A helical minibinder against an HTH lysR-type domain-containing protein

A phenylalanine stood out at this site, with side chains from both helices of a 65-residue minibinder gathered around it. It belonged to our target, an HTH lysR-type domain-containing protein. Every structure and every change in binding described here was computed, and none was measured.

The target sequence: MNLSKVDLNLFIVFDAIYTEANLTRAGQIVGITQPAVSNALARLRETFNDPLFVRTAQGMVPTPMAQNIIGPVRNALSLLRVSVQESRIFNPLQANKTFRISMTDQIGRAS

The starting binder: SSSDKTSKIIDRLSELYRSMVDSVIEEAEAEGGSEEARARARRIIAALRRLYLALVEAVARNLAQ

The two are predicted to dock like this:
Amino acid sequence: MNLSKVDLNLFIVFDAIYTEANLTRAGQIVGITQPAVSNALARLRETFNDPLFVRTAQGMVPTPMAQNIIGPVRNALSLLRVSVQESRIFNPLQANKTFRISMTDQIGRAS
Amino acid sequence: SSSDKTSKIIDRLSELYRSMVDSVIEEAEAEGGSEEARARARRIIAALRRLYLALVEAVARNLAQ
């Protein structure tokens, strides 16, 4: 099954922004452009009616809403890793990063 | 109002959940609709449902503060 057509990209990008605290680095880790990261973040902001991350001198800092949802998001991405292995929905962008436990390498081409 | 805001967020999460479920079903059909493809789709949908319910709970908790 090709999970790249399922709109999981929003949550994979969310996890990457949370981890990297930087939109450009999040794009580099996921293997998409920074404009694509910004678009995914805009969709997330609309969905949750919350900024989710705010820009500071230290980078993108998560809001309380983002802090509350990161756990569920990471749990879901972990569960989907098993399904990806069974369905062979392997994204080539994961070649330079291990596929073992992180779905953040699955976001490649589409928002 | 906070209650109205919560309701709108939950509606958007429900729409997102349904859209993801539809895509999983469509992809399973594109793979031939075999029992294996459908069984795998069911497991993915179960994970998405758990995510949806957990997100609804997290949003409700955040906005009740």

That phenylalanine was the target's F48. The binder's first helix ran past it, across F11 and V6, to the target's N-terminus, and the second helix came back along the target's L80, P72 and M65. Each candidate was made from the best design so far, which we will call the template, and was compared with it.

The first candidate carried A58G, in the second helix, and computed binding went down sharply. The alanine had rested against the target's N68, which glycine hardly reached. The whole binder shifted, gaining contacts with the target's L8 and L80 while losing some of its hold on M1. Removing the methyl group may have loosened both the local fit and the helix.

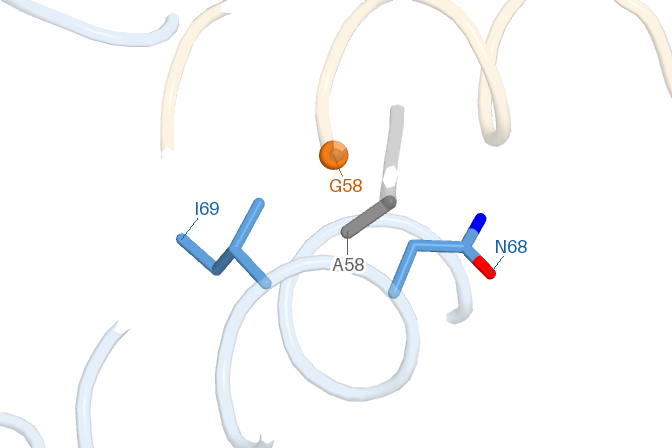
A58G beside the target's N68 and I69, with the old side chain in gray, the new in orange and target residues in blue. Each close-up shows one of several predicted models, with close polar atoms joined by dashes; only those that persist from model to model count as bonds in the text.

With R50A, in the same helix, computed binding stayed about level. The arginine had only grazed the target's L79, and alanine made no lasting contact, so there was apparently little to lose. The template was kept, as it was after every tie or loss.

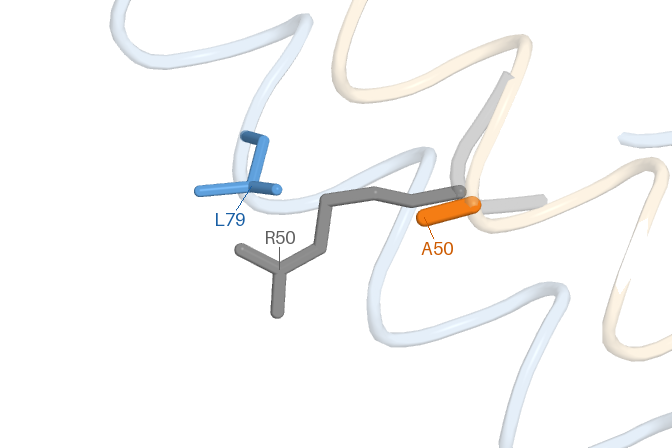
R50A near the target's L79.

L13V, in the first helix, gave a poorer predicted binder. Leucine had reached both T47 and F48 of the target, whereas the shorter valine reached only F48. Valine is also less comfortable in a helix, and a new hydrogen bond from the binder's S19 to the target's D7 evidently did not compensate.

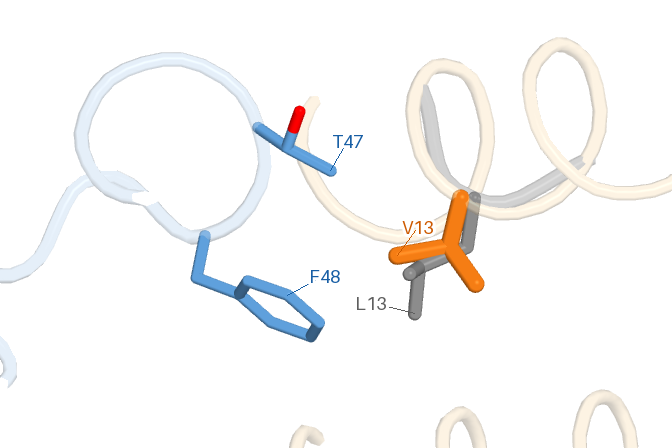
L13V with the target's T47 and F48.

Next came A41G, in the second helix, which left computed binding essentially unchanged. Alanine and glycine alike merely brushed the target's M1, suggesting that this methyl group contributed little.

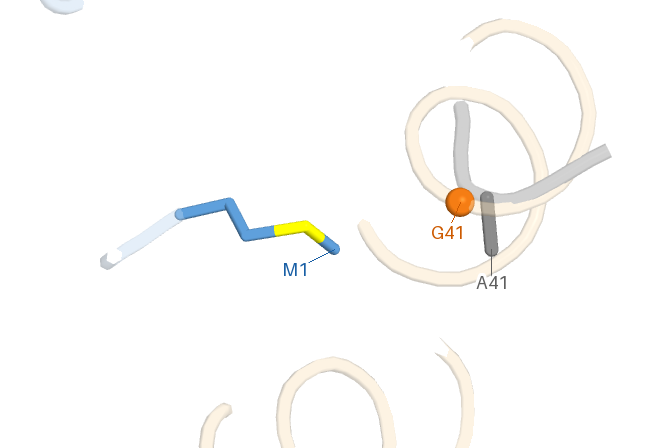
A41G near the target's M1.

When S23F was introduced in the first helix, computed binding went down. The small serine had fitted against the target's V6, but the phenylalanine found no steady partner, and the binder's E31 and I44 lost interactions with the target's M1. The ring was probably too large for the space serine had used.

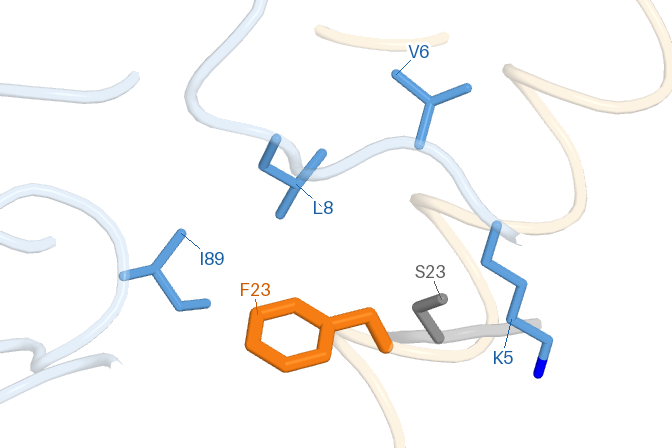
S23F among the target's K5, V6, L8 and I89.

A candidate combining K5R in the first helix with I44Y in the second was a poorer predicted binder. At position 5, either side chain only skimmed the target's N49. At position 44, tyrosine kept the target's L80 but exchanged M1 for S83 and V84. That made tyrosine the likelier cause, although the two substitutions were never separated.

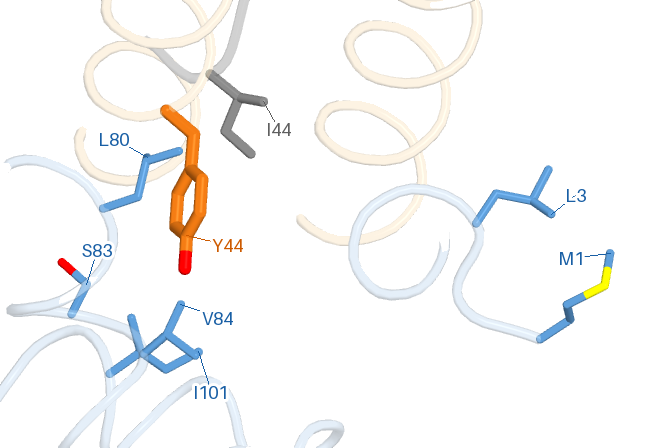
I44Y with the target's M1, L80, S83 and V84.

Pairing A58G with N62T, near the end of the second helix, made computed binding go up. Glycine again had little contact with the target's N68, but threonine formed a hydrogen bond to that residue while keeping asparagine's contact with the target's M65. Elsewhere, the binder's M20 met the target's L8, and its L51 left the target's P72.

Threonine offers a methyl group and a hydroxyl, a plausible match for a methionine beside an asparagine. Recall that A58G alone had been very costly on this same template, so N62T made the difference when glycine was present. Whether threonine needed the glycine was not tested. Both substitutions entered the template.

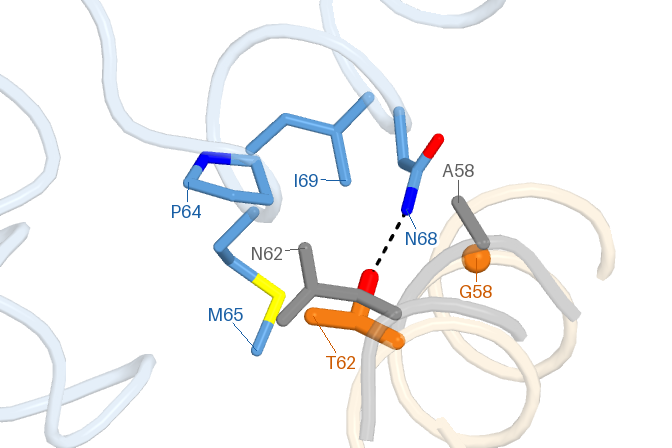
N62T and A58G beside the target's P64, M65, N68 and I69.

L13V was then tried on the new template, and computed binding fell steeply. As before, valine held on to the target's F48 and lost T47. This time the binder also shifted, and its V24 came away from the target's M1. The same local loss thus seemed to cost more in a different background.

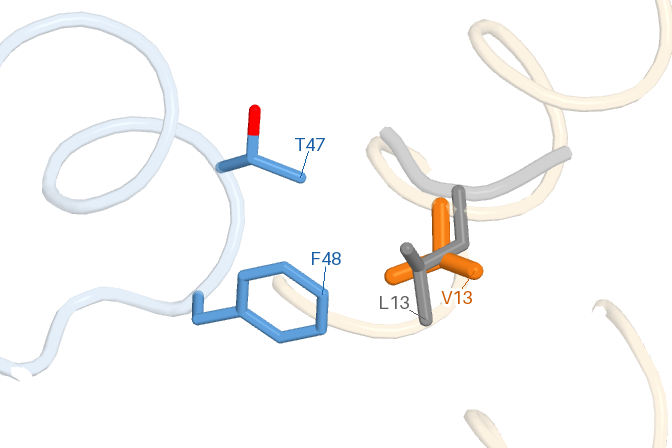
L13V against the target's T47 and F48.

The A30R candidate was neither a better nor a poorer predicted binder. This position, late in the first helix, had no stable contact with the target before or after, which probably explained why a long, charged side chain was tolerated.

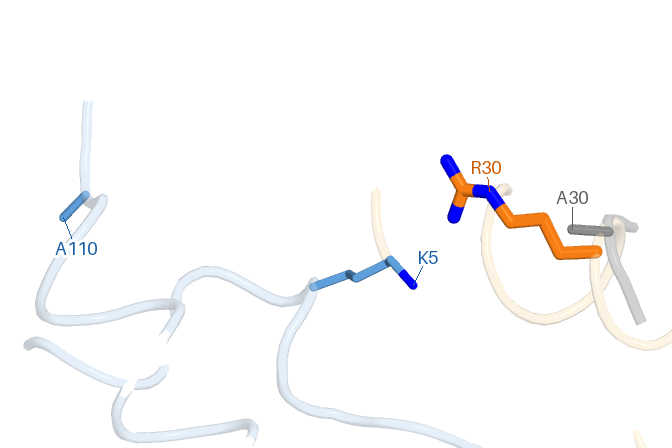
A30R with the target's K5 and A110.

E27M in the first helix and R40F in the second together produced a much poorer predicted binder. Glutamate had lain against the target's M1, and methionine instead met N2, L3 and K5. Arginine had sat near a like charge, the target's R88, and phenylalanine instead met M1, S83, V84 and S87. The binder's V24 lost the target's M1.

On paper this looked attractive, with a possible repulsion removed and more surface touched. The contacts did not explain the drop, and neither substitution could be blamed alone.

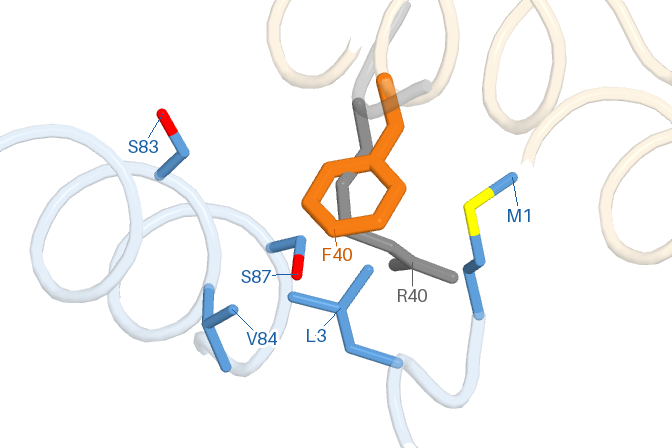
R40F among the target's M1, L3, S83, V84 and S87.

With R12I, in the first helix, computed binding went far down. Arginine had lain along the target's T47 and donated a hydrogen bond to the backbone of E46. The isoleucine candidate could not be placed reliably on the target, so its contacts were unknown. A short hydrocarbon side chain cannot make that bond, which may have helped anchor this end of the helix.

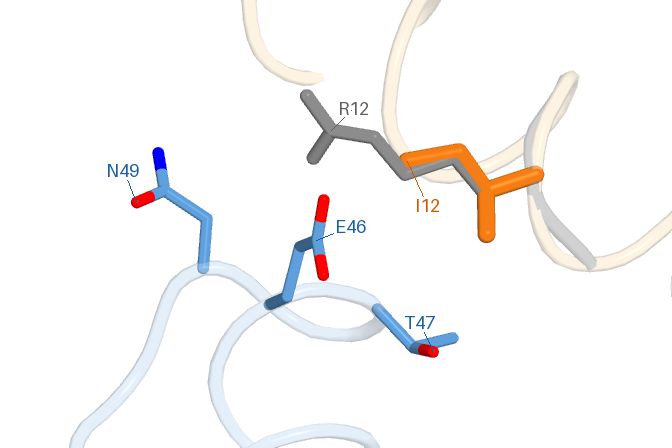
R12I laid onto the template's pose, near the target's E46, T47 and N49.

A54M, in the second helix, made for a far poorer predicted binder. Alanine had touched the target's P72, and methionine touched the same residue without finding any other partner. The helix probably passed too close to the rigid proline ring to accommodate a long side chain easily.

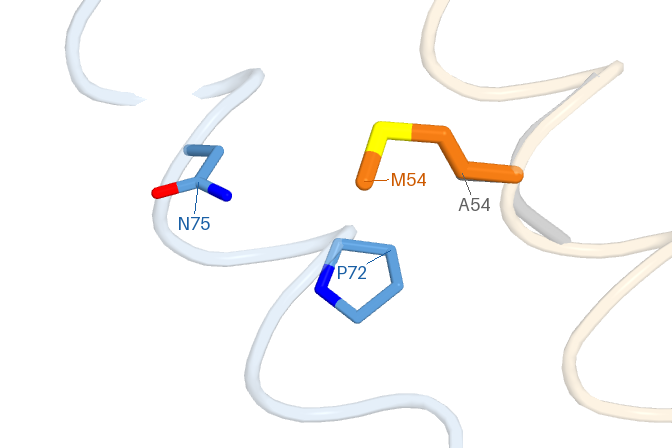
A54M beside the target's P72 and N75.

Two turns earlier in that helix, A47V raised computed binding. Alanine had contacted the target's L79 and L80, and valine kept both while extending to A76. The binder's M20 also regained the target's F11, and its L51 regained P72. A little more hydrocarbon seemed to fill this nonpolar patch better, and V47 joined G58 and T62 in the template.

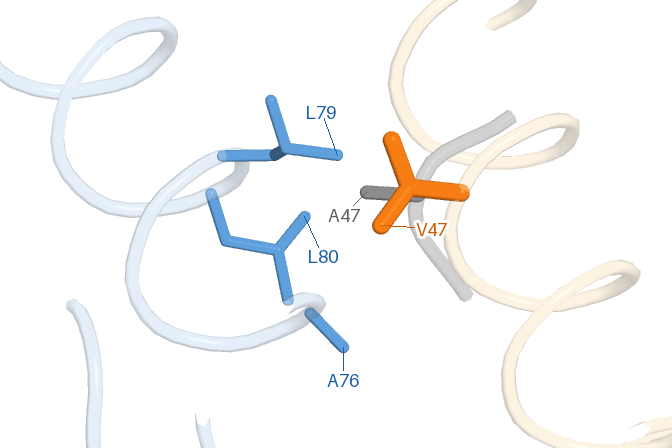
A47V with the target's A76, L79 and L80.

Back in the first helix, L13S sent computed binding down sharply. Leucine had covered the target's T47 and F48, while the serine candidate had no dependable placement at all. A small polar group is a poor partner for an aromatic ring. Together with the valine results, this suggested that position 13 needed both leucine's length and its nonpolar character.

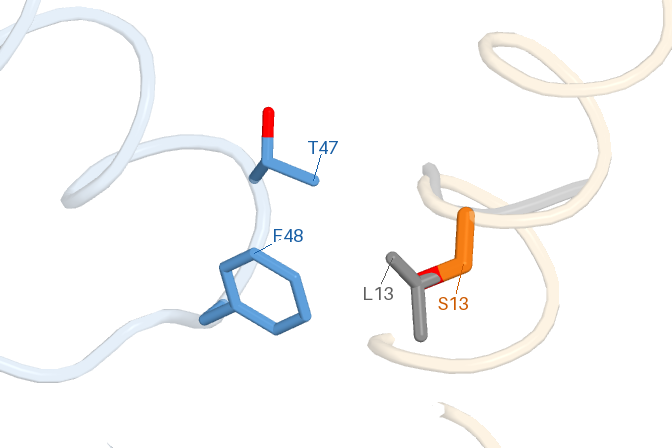
L13S near the target's T47 and F48.

The combination of A41S and I44A, both in the second helix, left computed binding about where it was. Position 41 had no steady partner with either side chain. At position 44, isoleucine's contact with the target's L80 dwindled to a light touch with alanine. That contact appeared dispensable here, perhaps because the binder's V47 also covered L80. Neither substitution was carried forward.

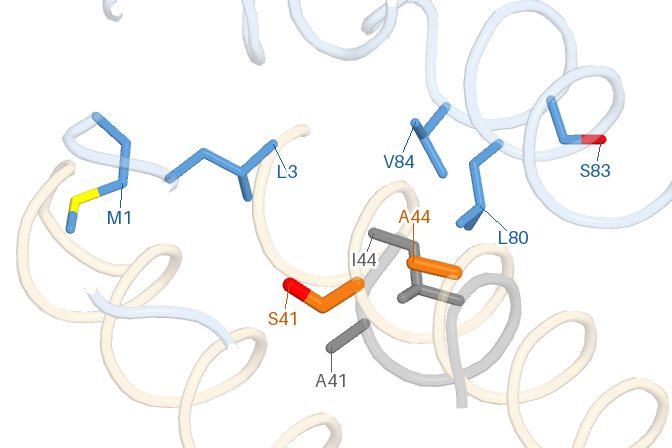
I44A and A41S with the target's M1, L3, L80, S83 and V84.

The candidate carrying A54G was a better predicted binder. Glycine gave up most of alanine's contact with the target's P72. Farther away, the binder's E27 gained the target's L3, while its L13 lost T47 and its M20 lost F11.

Those contacts alone did not account for the gain. But consider the series at position 54: methionine fared much worse than alanine, and glycine fared better. Less bulk opposite the proline may have let the helix settle, outweighing glycine's usual cost to helix stability. G54 was added to the template.

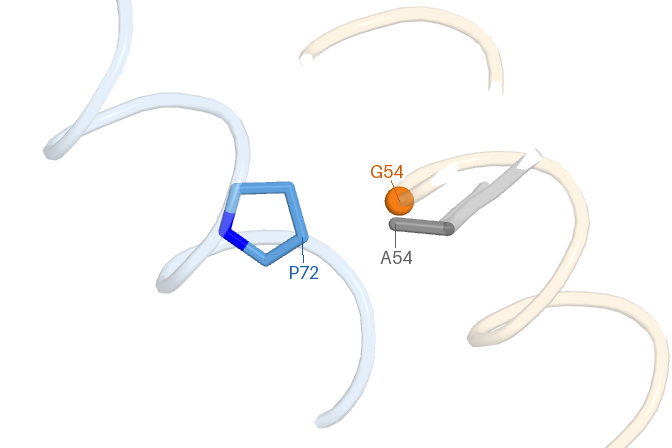
A54G opposite the target's P72.

With M20F and A28I together in the first helix, computed binding went down. Methionine had contacted the target's V6 and D7, and phenylalanine added L8 and F11. Position 28 stayed at the fringe of the target's M1. The binder's V24 picked up M1, while its E27 lost the target's L3. The ring may have displaced the helix, but the contacts gave no clear cause, and neither substitution was tried alone.

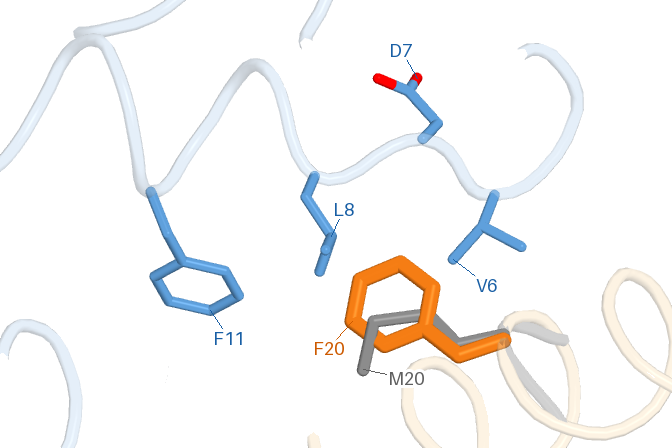
M20F among the target's V6, D7, L8 and F11.

V47E, in the second helix, yielded a poorer predicted binder. Glutamate kept the target's L79 and L80 and formed a hydrogen bond to S83, but it lost valine's contact with A76. The binder's E27, E31 and I44 also parted from the target's L3, M1 and L80, respectively. The hydrogen bond probably could not repay the cost of placing a charge against a nonpolar patch.

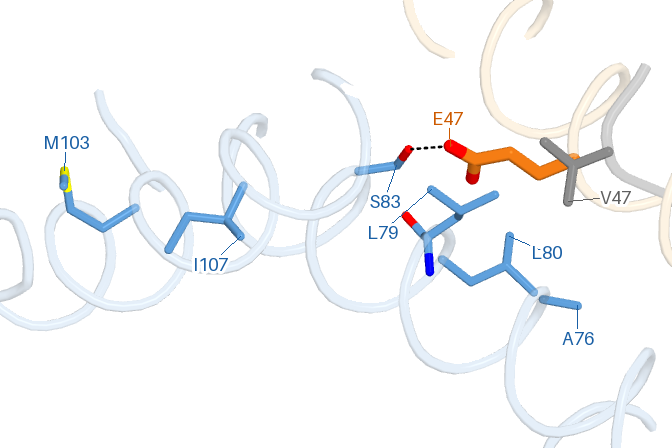
V47E with the target's A76, L79, L80 and S83.

The best design overall was therefore the template carrying A47V, A54G, A58G and N62T. It was a far better predicted binder than the starting design, and its interface was modelled with confidence.

The final binder: SSSDKTSKIIDRLSELYRSMVDSVIEEAEAEGGSEEARARARRIIAVLRRLYLGLVEGVARTLAQ

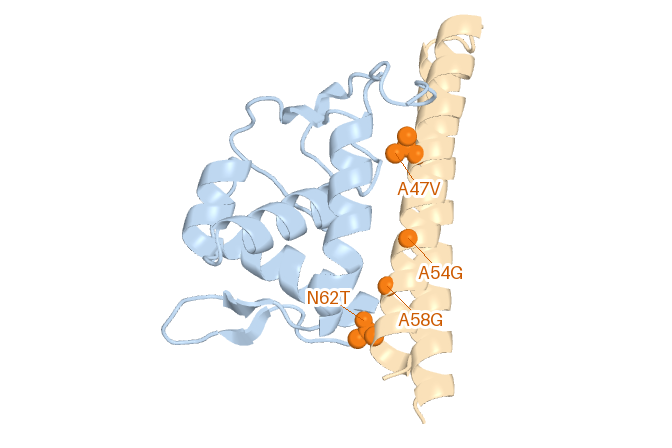
The whole final complex, with the target in pale blue, the binder in pale orange and the side chains that differ from the start as orange spheres.

So what did this target want from a binder? The predictions favored a nonpolar core around the target's F48 and F11, supplied by the binder's I9, L13, L16, L51, L55 and V59. Of these, only position 13 was varied, and leucine did better there than valine or serine. At the edge of that core, they favored arginine at binder position 12, bonded to the backbone of the target's E46, and threonine at 62, bonded to the target's N68.

Along the binder's second helix, they favored a compact nonpolar valine at 47, against the target's A76, L79 and L80, and as little bulk as possible at 54, opposite P72. Glycine at 58 was favored only in the company of T62. Binder positions 30, 41 and 50 tolerated the substitutions tried.

The predictions argued against a long side chain at 54, a negative charge at 47 and the replacement of arginine at 12 by a short nonpolar residue. Every candidate that put an aromatic ring at binder position 20, 23, 40 or 44 also lost ground, although only S23F was tested alone. On this surface, computed binding favored side chains sized to their place, and touching more of the target was no guarantee of a gain.